# Mutating a minibinder against ribosomal protein uS8

The target is the bacterial small ribosomal subunit protein uS8.

Target sequence: MYIDLVNRIKNAQEAGKKIVRAPYSNMDKEIASLLLKRGFVSKVNIVGRGADKVIKIYLRPSAVSGFDFASKPSIQRYTGWKDIRPVKSGYGMLVLSTPKGIMSGEDARKEKVGGKVLFKIW

Starting binder sequence: MTFEDVFERLYEIMVGINRAETVRELEKLYRELEELERELKKVPIKSSKDRYYFNNSLNLIKMGMLQIRELIAMQ

A model of the two together, with the target as the first chain:
Amino acid sequence: MYIDLVNRIKNAQEAGKKIVRAPYSNMDKEIASLLLKRGFVSKVNIVGRGADKVIKIYLRPSAVSGFDFASKPSIQRYTGWKDIRPVKSGYGMLVLSTPKGIMSGEDARKEKVGGKVLFKIW
Amino acid sequence: MTFEDVFERLYEIMVGINRAETVRELEKLYRELEELERELKKVPIKSSKDRYYFNNSLNLIKMGMLQIRELIAMQ
Repeated sequence: MYIDLVNRIKNAQEAGKKIVRAPYSNMDKEIASLLLKRGFVSKVNIVGRGADKVIKIYLRPSAVSGFDFASKPSIQRYTGWKDIRPVKSGYGMLVLSTPKGIMSGEDARKEKVGGKVLFKIW
Repeated sequence: MTFEDVFERLYEIMVGINRAETVRELEKLYRELEELERELKKVPIKSSKDRYYFNNSLNLIKMGMLQIRELIAMQ
């Protein structure tokens, strides 16, 4: 699910598109909001109602240099908050799924929670 | 059992999965996740925040179970 969202953003960025749409889910909204907070995208809107809700994401030119899915389908990785390391020497962000929500690696250290590594973005 | 108890136990199990060296250890951790899921389902949900914590915790438990099954199958 989140892999589809990230791929849509990646593909739209590479194609030079200004806007990408993805099906709504609570997890994907949290991911999009985190990307907005950290400046990887310029605007995030929820459009539609009920089952037809869509996340509309406005892209920033050249804001994303790359993605890395830190977990593979056959090998999922959990990390403890003490083991979290900077992404691209601090210019990127690690995105985690934790019991307290979707958060950056930096925030997970502050909250002292570990979780599943979703992806890195820089 | 409180959500904080769930968070602590889940963290311990997650670290254990990363460090497990044998199928026996992985099977024990799987049973611990099954027990934690049962305990999680008994935690009162009194707010939207509780629902949020419940859903996040359940998702991580299920993913941990899947990871263990995959690791065992790689034997």

All structures and binding effects here are model predictions, so experiments could show something different.

## Y11->L/M14->A

The design with Y11->L/M14->A, both in the binder's first helix, ranks worse than the start. L11 still rests against target G80, as the tyrosine does. A14 keeps the methionine's contact with target Y78 but cannot reach G115, so thinner packing may explain the decline.

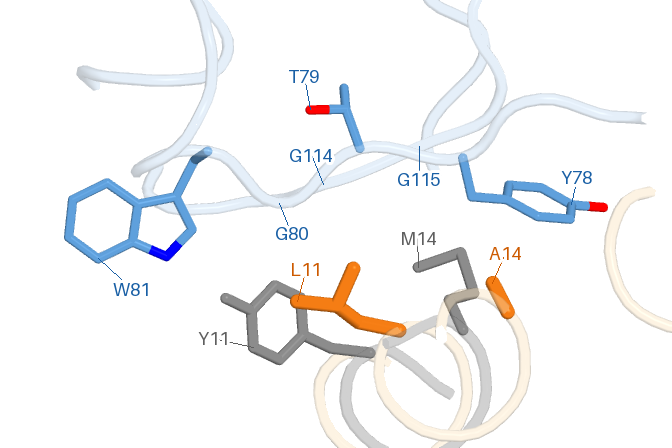
Y11->L/M14->A near target Y78, G80 and G115, with old side chains gray, new ones orange and target residues blue. These views use one predicted model apiece and draw its polar contacts as dashes; some don't hold up in repeat predictions, and the text doesn't count them.

## K41->R/L60->F

K41->R/L60->F is predicted to boost binding and becomes the running best. Binder position 41, in helix 2, has no stable target contact with either side chain. In helix 3, L60 lies against target S97, T98 and P99, and the larger F60 extends that patch to Y78, G115 and K116. Among other shifts, binder E4 gains a salt bridge to target K100. Broader packing plausibly helps, though neither mutation is tested alone.

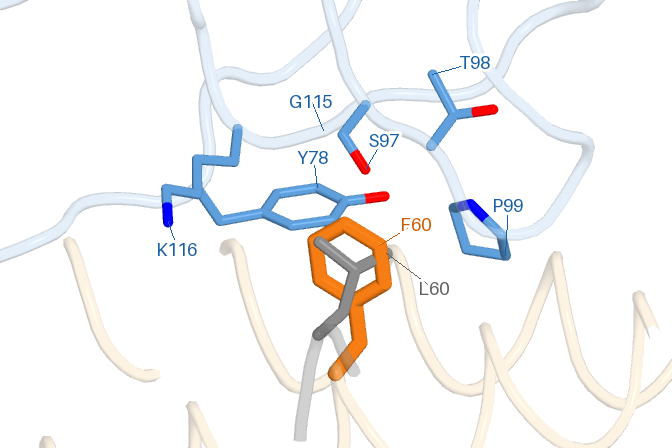
L60->F beside target Y78, S97, T98, P99, G115 and K116.

## V15->I/F60->W

With V15->I/F60->W, the design scores below the running best. In helix 1, I15 settles against target Y78, which valine only grazes. However, W60 loses target S97, and binder M63 loses target Q76 and Y78. The bulky indole may fit this surface poorly and displace its neighbor.

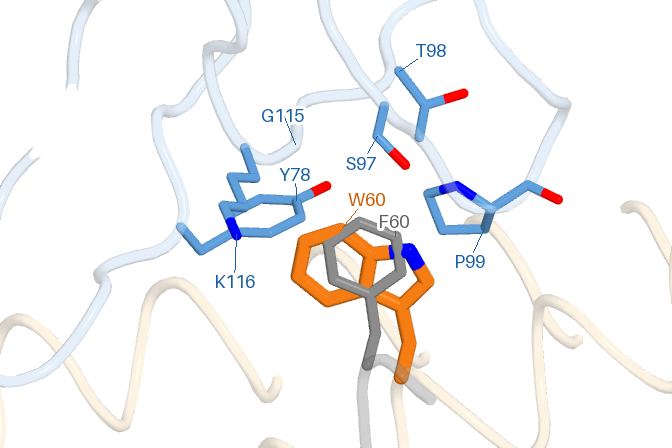
F60->W with target Y78, S97 and P99.

## Y52->M/M63->I

The helix 3 pair Y52->M/M63->I ranks worse than the running best. Y52 lies against target E30 and G101 and hydrogen-bonds to E30, whereas methionine, lacking a hydroxyl, keeps only G101. The shorter, branched I63 retains target Q76 but gives up R77 and Y78. Either loss could account for the result.

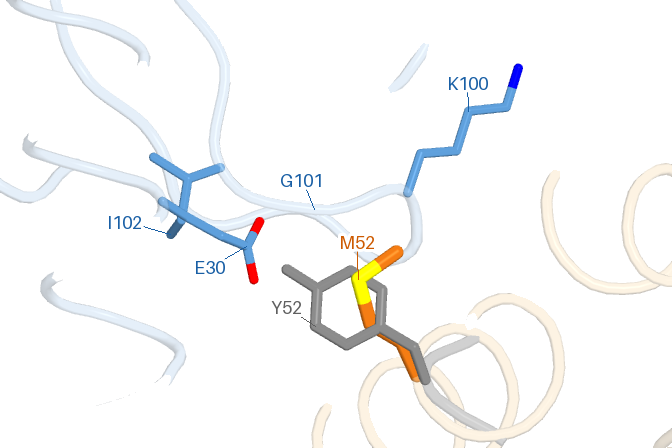
Y52->M near target E30 and G101.

## Y52->A/N56->L

Y52->A/N56->L is predicted to diminish binding sharply, and the binder can no longer be placed reliably on the target. In the running best, Y52 hydrogen-bonds to target E30, and N56, a turn along helix 3, bonds to the backbone of target P99. Neither new side chain can form such bonds, which may leave this helix poorly anchored.

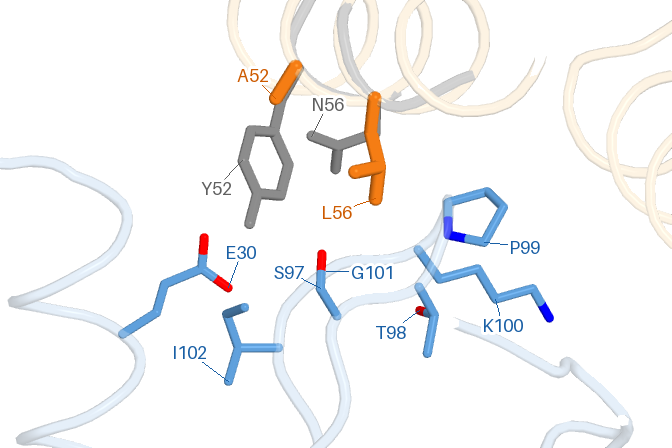
Y52->A/N56->L laid onto the earlier design's pose, near target E30 and P99.

## Y11->D/Q67->L

Y11->D/Q67->L scores far above the running best, and both mutations are carried forward. Before the change, Y11 leans on target Y78, G80 and W81. D11 hydrogen-bonds to target Y78 and to the backbone of W81 and G114. A carboxylate is a good acceptor for hydroxyl and backbone NH groups, which probably suits it to this site.

Binder F7 also reaches target V113, and binder R19 forms a salt bridge with target D83, although some packing on target P99 and E30 is lost. L67, in helix 3, makes no lasting contact where glutamine had only marginal ones, so the contacts point toward D11 without isolating it.

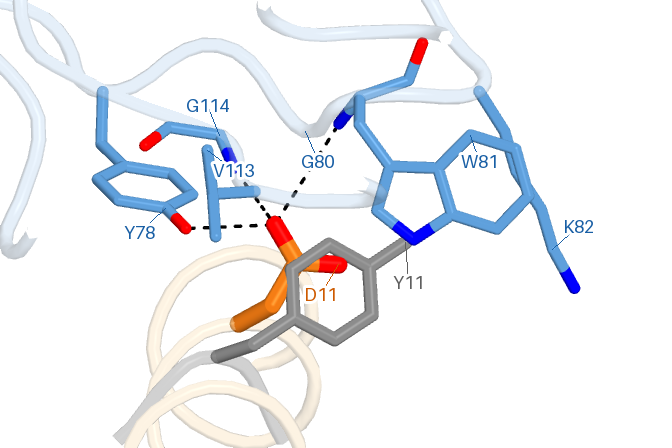
Y11->D among target Y78, W81 and G114.

## D11->L/M63->N

The design carrying D11->L/M63->N ranks far worse than the running best. Leucine touches target G80 but has no polar group to replace the aspartate's hydrogen bonds. N63 scarcely reaches target Y78, against which methionine sits, and binder F7 loses target V113. The pair appears to put nonpolar chemistry at a polar site and polar chemistry at a packing site.

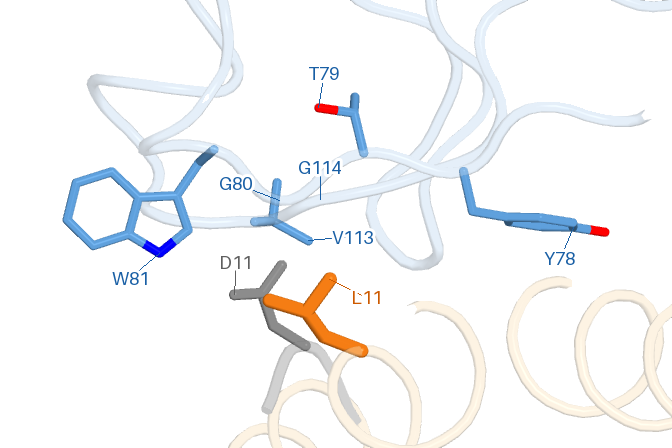
D11->L near target Y78, G80, W81 and G114.

## V15->H/Y53->D

V15->H/Y53->D scores far below the running best and yields no trustworthy bound structure. V15 only brushes target Y78 and G80, while Y53, in helix 3, lies along target K100. Aspartate might seem a natural partner for lysine, but it lacks a ring to cover the lysine's hydrocarbon stem. Histidine might also crowd the interface, so the cause remains open.

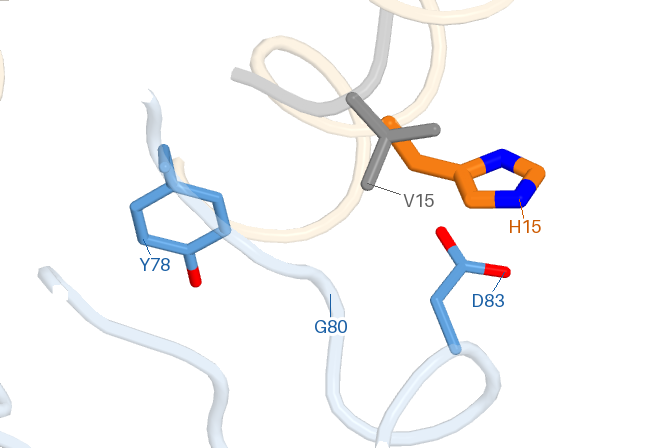
V15->H beside target Y78, G80 and D83.

## F7->L/F60->G

Predicted binding is greatly diminished by F7->L/F60->G. In helix 1, L7 keeps target P99 and K100 but falls short of V113. G60, with no side chain, gives up the whole patch that phenylalanine covers, including target Y78 and P99. That gap is a likely cause, and glycine also tends to destabilize helices.

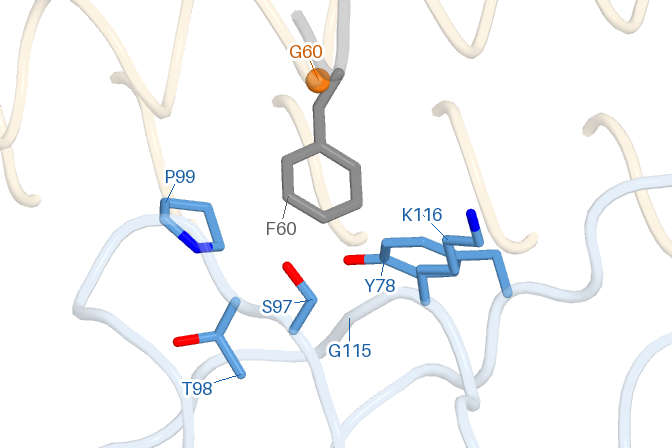
F60->G with target Y78, T98, P99 and K116.

## Y53->H/F60->W

Y53->H/F60->W ranks worse than the running best. The smaller H53 keeps only a faint contact with target K100, W60 again loses target S97, and binder R19 loses its salt bridge to target D83. New packing by binder L10 and V15 apparently does not compensate. Both designs with W60 fall behind, hinting that it is too large.

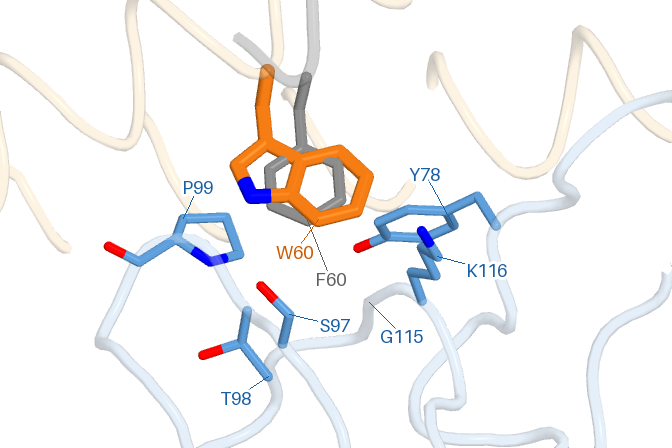
F60->W next to target Y78, S97 and K116.

## E4->L/D11->K

With E4->L/D11->K, the design scores far below the running best, and its placement on the target is uncertain. Both acidic groups are gone: that of E4, which pairs with target K100, and that of D11, which bonds to target Y78, W81 and G114. Lysine's charged amine cannot accept hydrogen bonds, so it is probably a poor substitute at position 11.

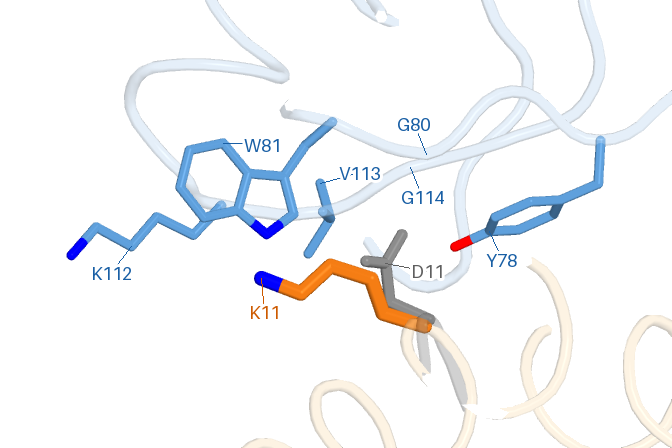
D11->K laid onto the earlier design's pose, near target Y78, W81 and G114.

## E4->R/D11->E

E4->R/D11->E ranks about level with the running best, which stays in place. E11 preserves the aspartate's hydrogen bonds, suggesting that the carboxylate matters more than side-chain length. R4 leaves target K100 and only skims E111 and K112, and binder R19 parts from target D83. These salt bridges may be dispensable, or their loss may be offset as binder M63 and L67 meet target R77.

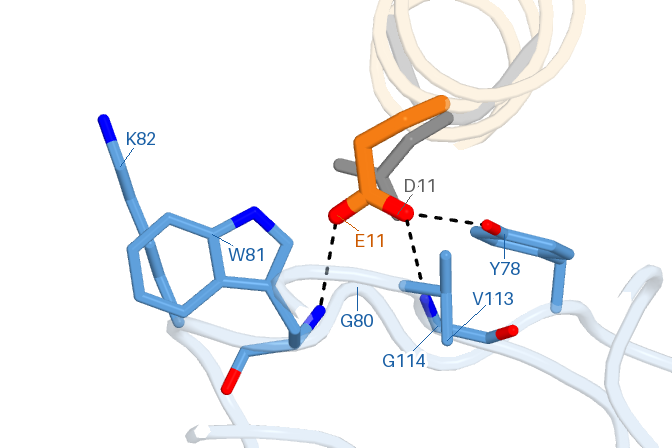
D11->E among target Y78, G80, W81 and G114.

## D11->W/N56->Y

D11->W/N56->Y is predicted to diminish binding severely, with no dependable model of the complex. The original side chains are both small and bond to the target's backbone, D11 at W81 and G114 and N56 at P99. Large aromatic rings probably cannot reproduce that close polar fit.

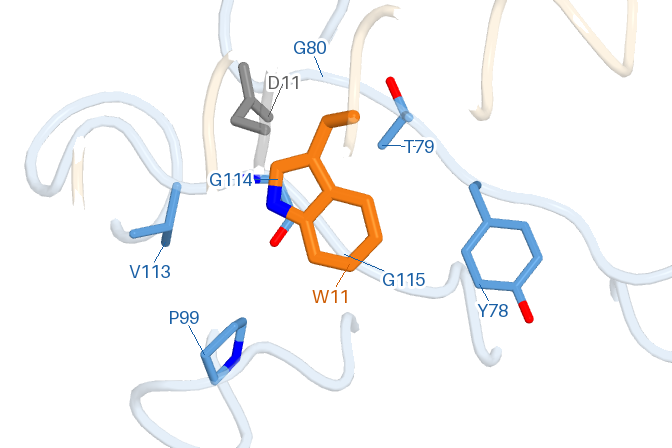
D11->W near target Y78, G80 and G114.

## V43->I/F60->L

V43->I/F60->L scores above the running best and replaces it. Binder position 43, in a loop, has no persistent target contact before or after. The restored L60 keeps target Y78, T98 and P99 but releases S97, G115 and K116. Meanwhile, binder Y52 regains its packing against target E30, and binder M63 gains target R77.

The contacts do not fully explain the gain. Swaps between leucine and phenylalanine have now accompanied an improvement in each direction, so the surrounding sequence or the partner mutations may decide the matter.

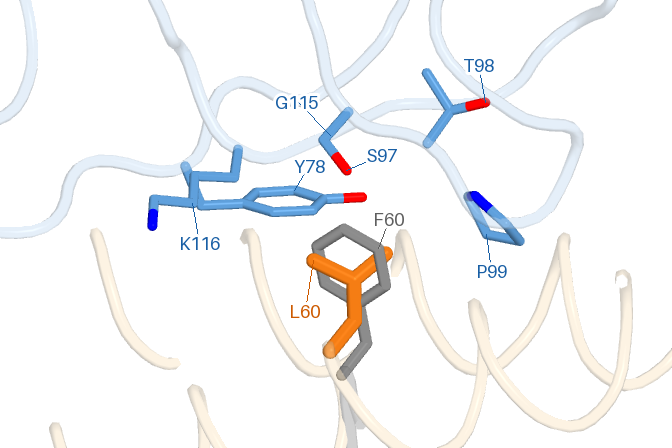
F60->L beside target Y78, T98 and P99.

## F7->Y/L60->A

The design with F7->Y/L60->A ranks far worse than the running best. Y7 retains the phenylalanine's contacts with target P99, K100 and V113, whereas A60 loses the leucine's hold on Y78, T98 and P99. Binder R19 and M63 also lose target D83 and R77, respectively. As with glycine, too little bulk at position 60 is the likelier cause.

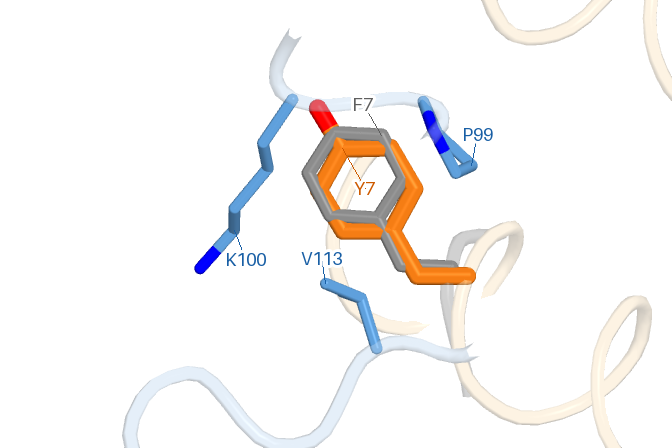
F7->Y with target P99, K100 and V113.

## F7->D/L67->H

F7->D/L67->H scores below the running best. H67, like leucine, hardly meets target Q76. D7 still touches target P99 and V113 but loses K100, and binder E4 loses its salt bridge to that lysine. A charged group is probably a poorer match than a phenyl ring for proline and valine surfaces.

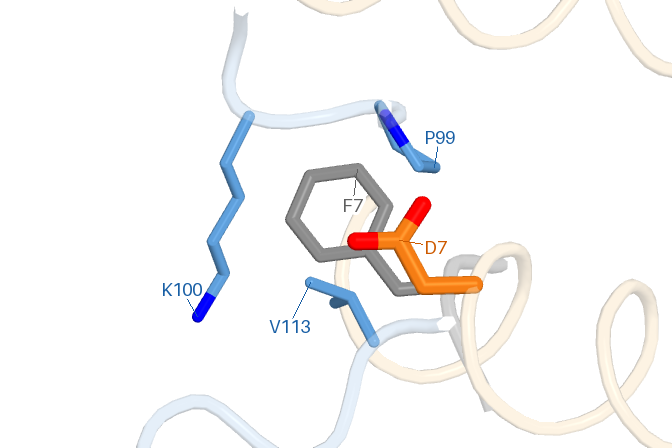
F7->D near target P99, K100 and V113.

## D11->F/N56->V

Modelled binding is strongly diminished by D11->F/N56->V, and no reliable bound arrangement emerges. Neither new side chain can make the hydrogen bonds that link D11 to target Y78, W81 and G114, or N56 to target P99. Added hydrophobic surface seems unable to replace these directional interactions.

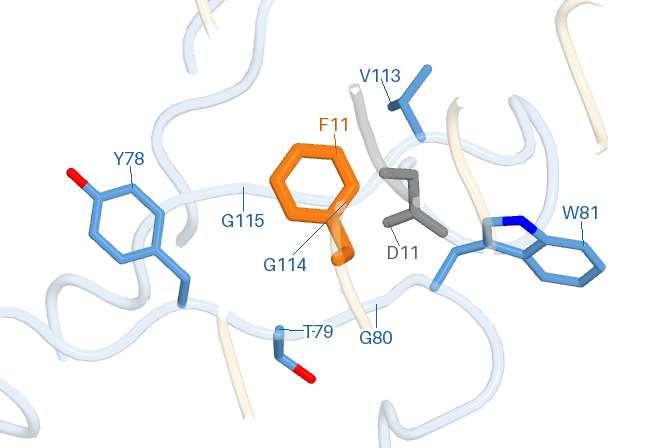
D11->F beside target Y78, W81 and G114.

## N56->D/L67->F

N56->D/L67->F ranks far worse than the running best, again without a credible docked structure. Aspartate resembles asparagine in shape but lacks the amide NH2 that presumably donates a hydrogen bond to the carbonyl of target P99. L67 only grazes target Q76, which makes position 56 the stronger suspect, though the added bulk of F67 could contribute.

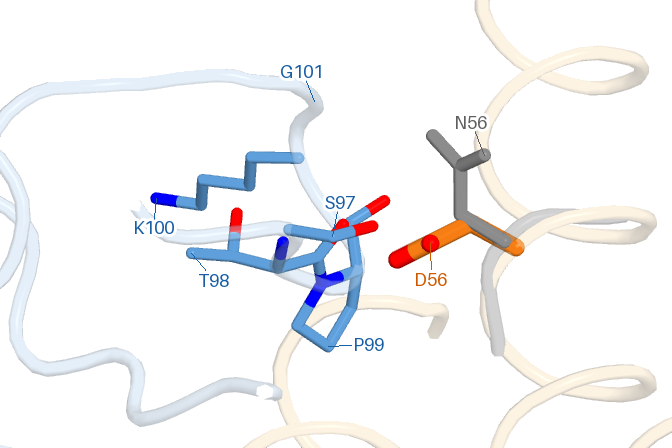
N56->D laid onto the earlier design's pose, near target T98, P99 and K100.

## What the target wants from a binder

The best design overall comes from the V43->I/F60->L step and ranks far better than the start, with a confidently predicted interface. Its net mutations are Y11->D/K41->R/V43->I/Q67->L, since position 60 has returned to leucine.

Final binder sequence: MTFEDVFERLDEIMVGINRAETVRELEKLYRELEELERELRKIPIKSSKDRYYFNNSLNLIKMGMLLIRELIAMQ

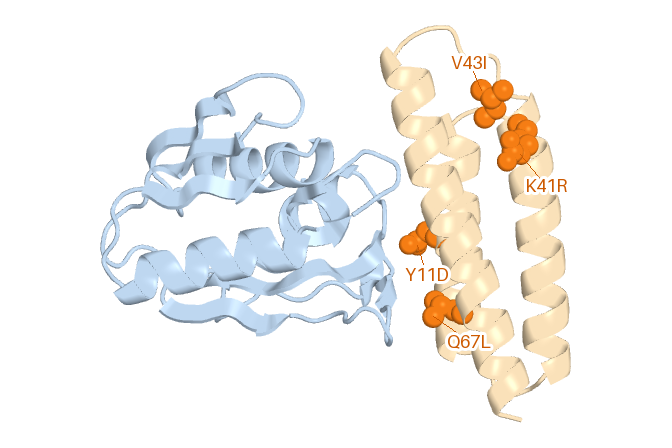
The whole final complex, with the target pale blue, the binder pale orange and side chains that differ from the start as orange spheres.

The predictions favor a binder whose first and third helices combine hydrogen bonds to the target's backbone with packing around target Y78 and P99. Because the mutations come in pairs, the preferences at individual positions are inferences.

In helix 1, the favored residue at position 11 is aspartate or glutamate, bonding to target Y78, W81 and G114. Phenylalanine suits position 7, against target P99, K100 and V113. Binder M14 and N18 add packing and a backbone hydrogen bond at target Y78, while the salt bridges from binder E4 and R19 appear more negotiable.

In helix 3, the predictions favor asparagine at 56 for the backbone of target P99, and leucine or phenylalanine at 60 to cover the neighboring surface. They also favor keeping binder Y52 for target E30, binder Y53 for target K100, and the flexible binder M63 for target Q76 through Y78.

They disfavor nonpolar or positive side chains at binder position 11, loss of the amide at 56, and glycine, alanine or tryptophan at 60.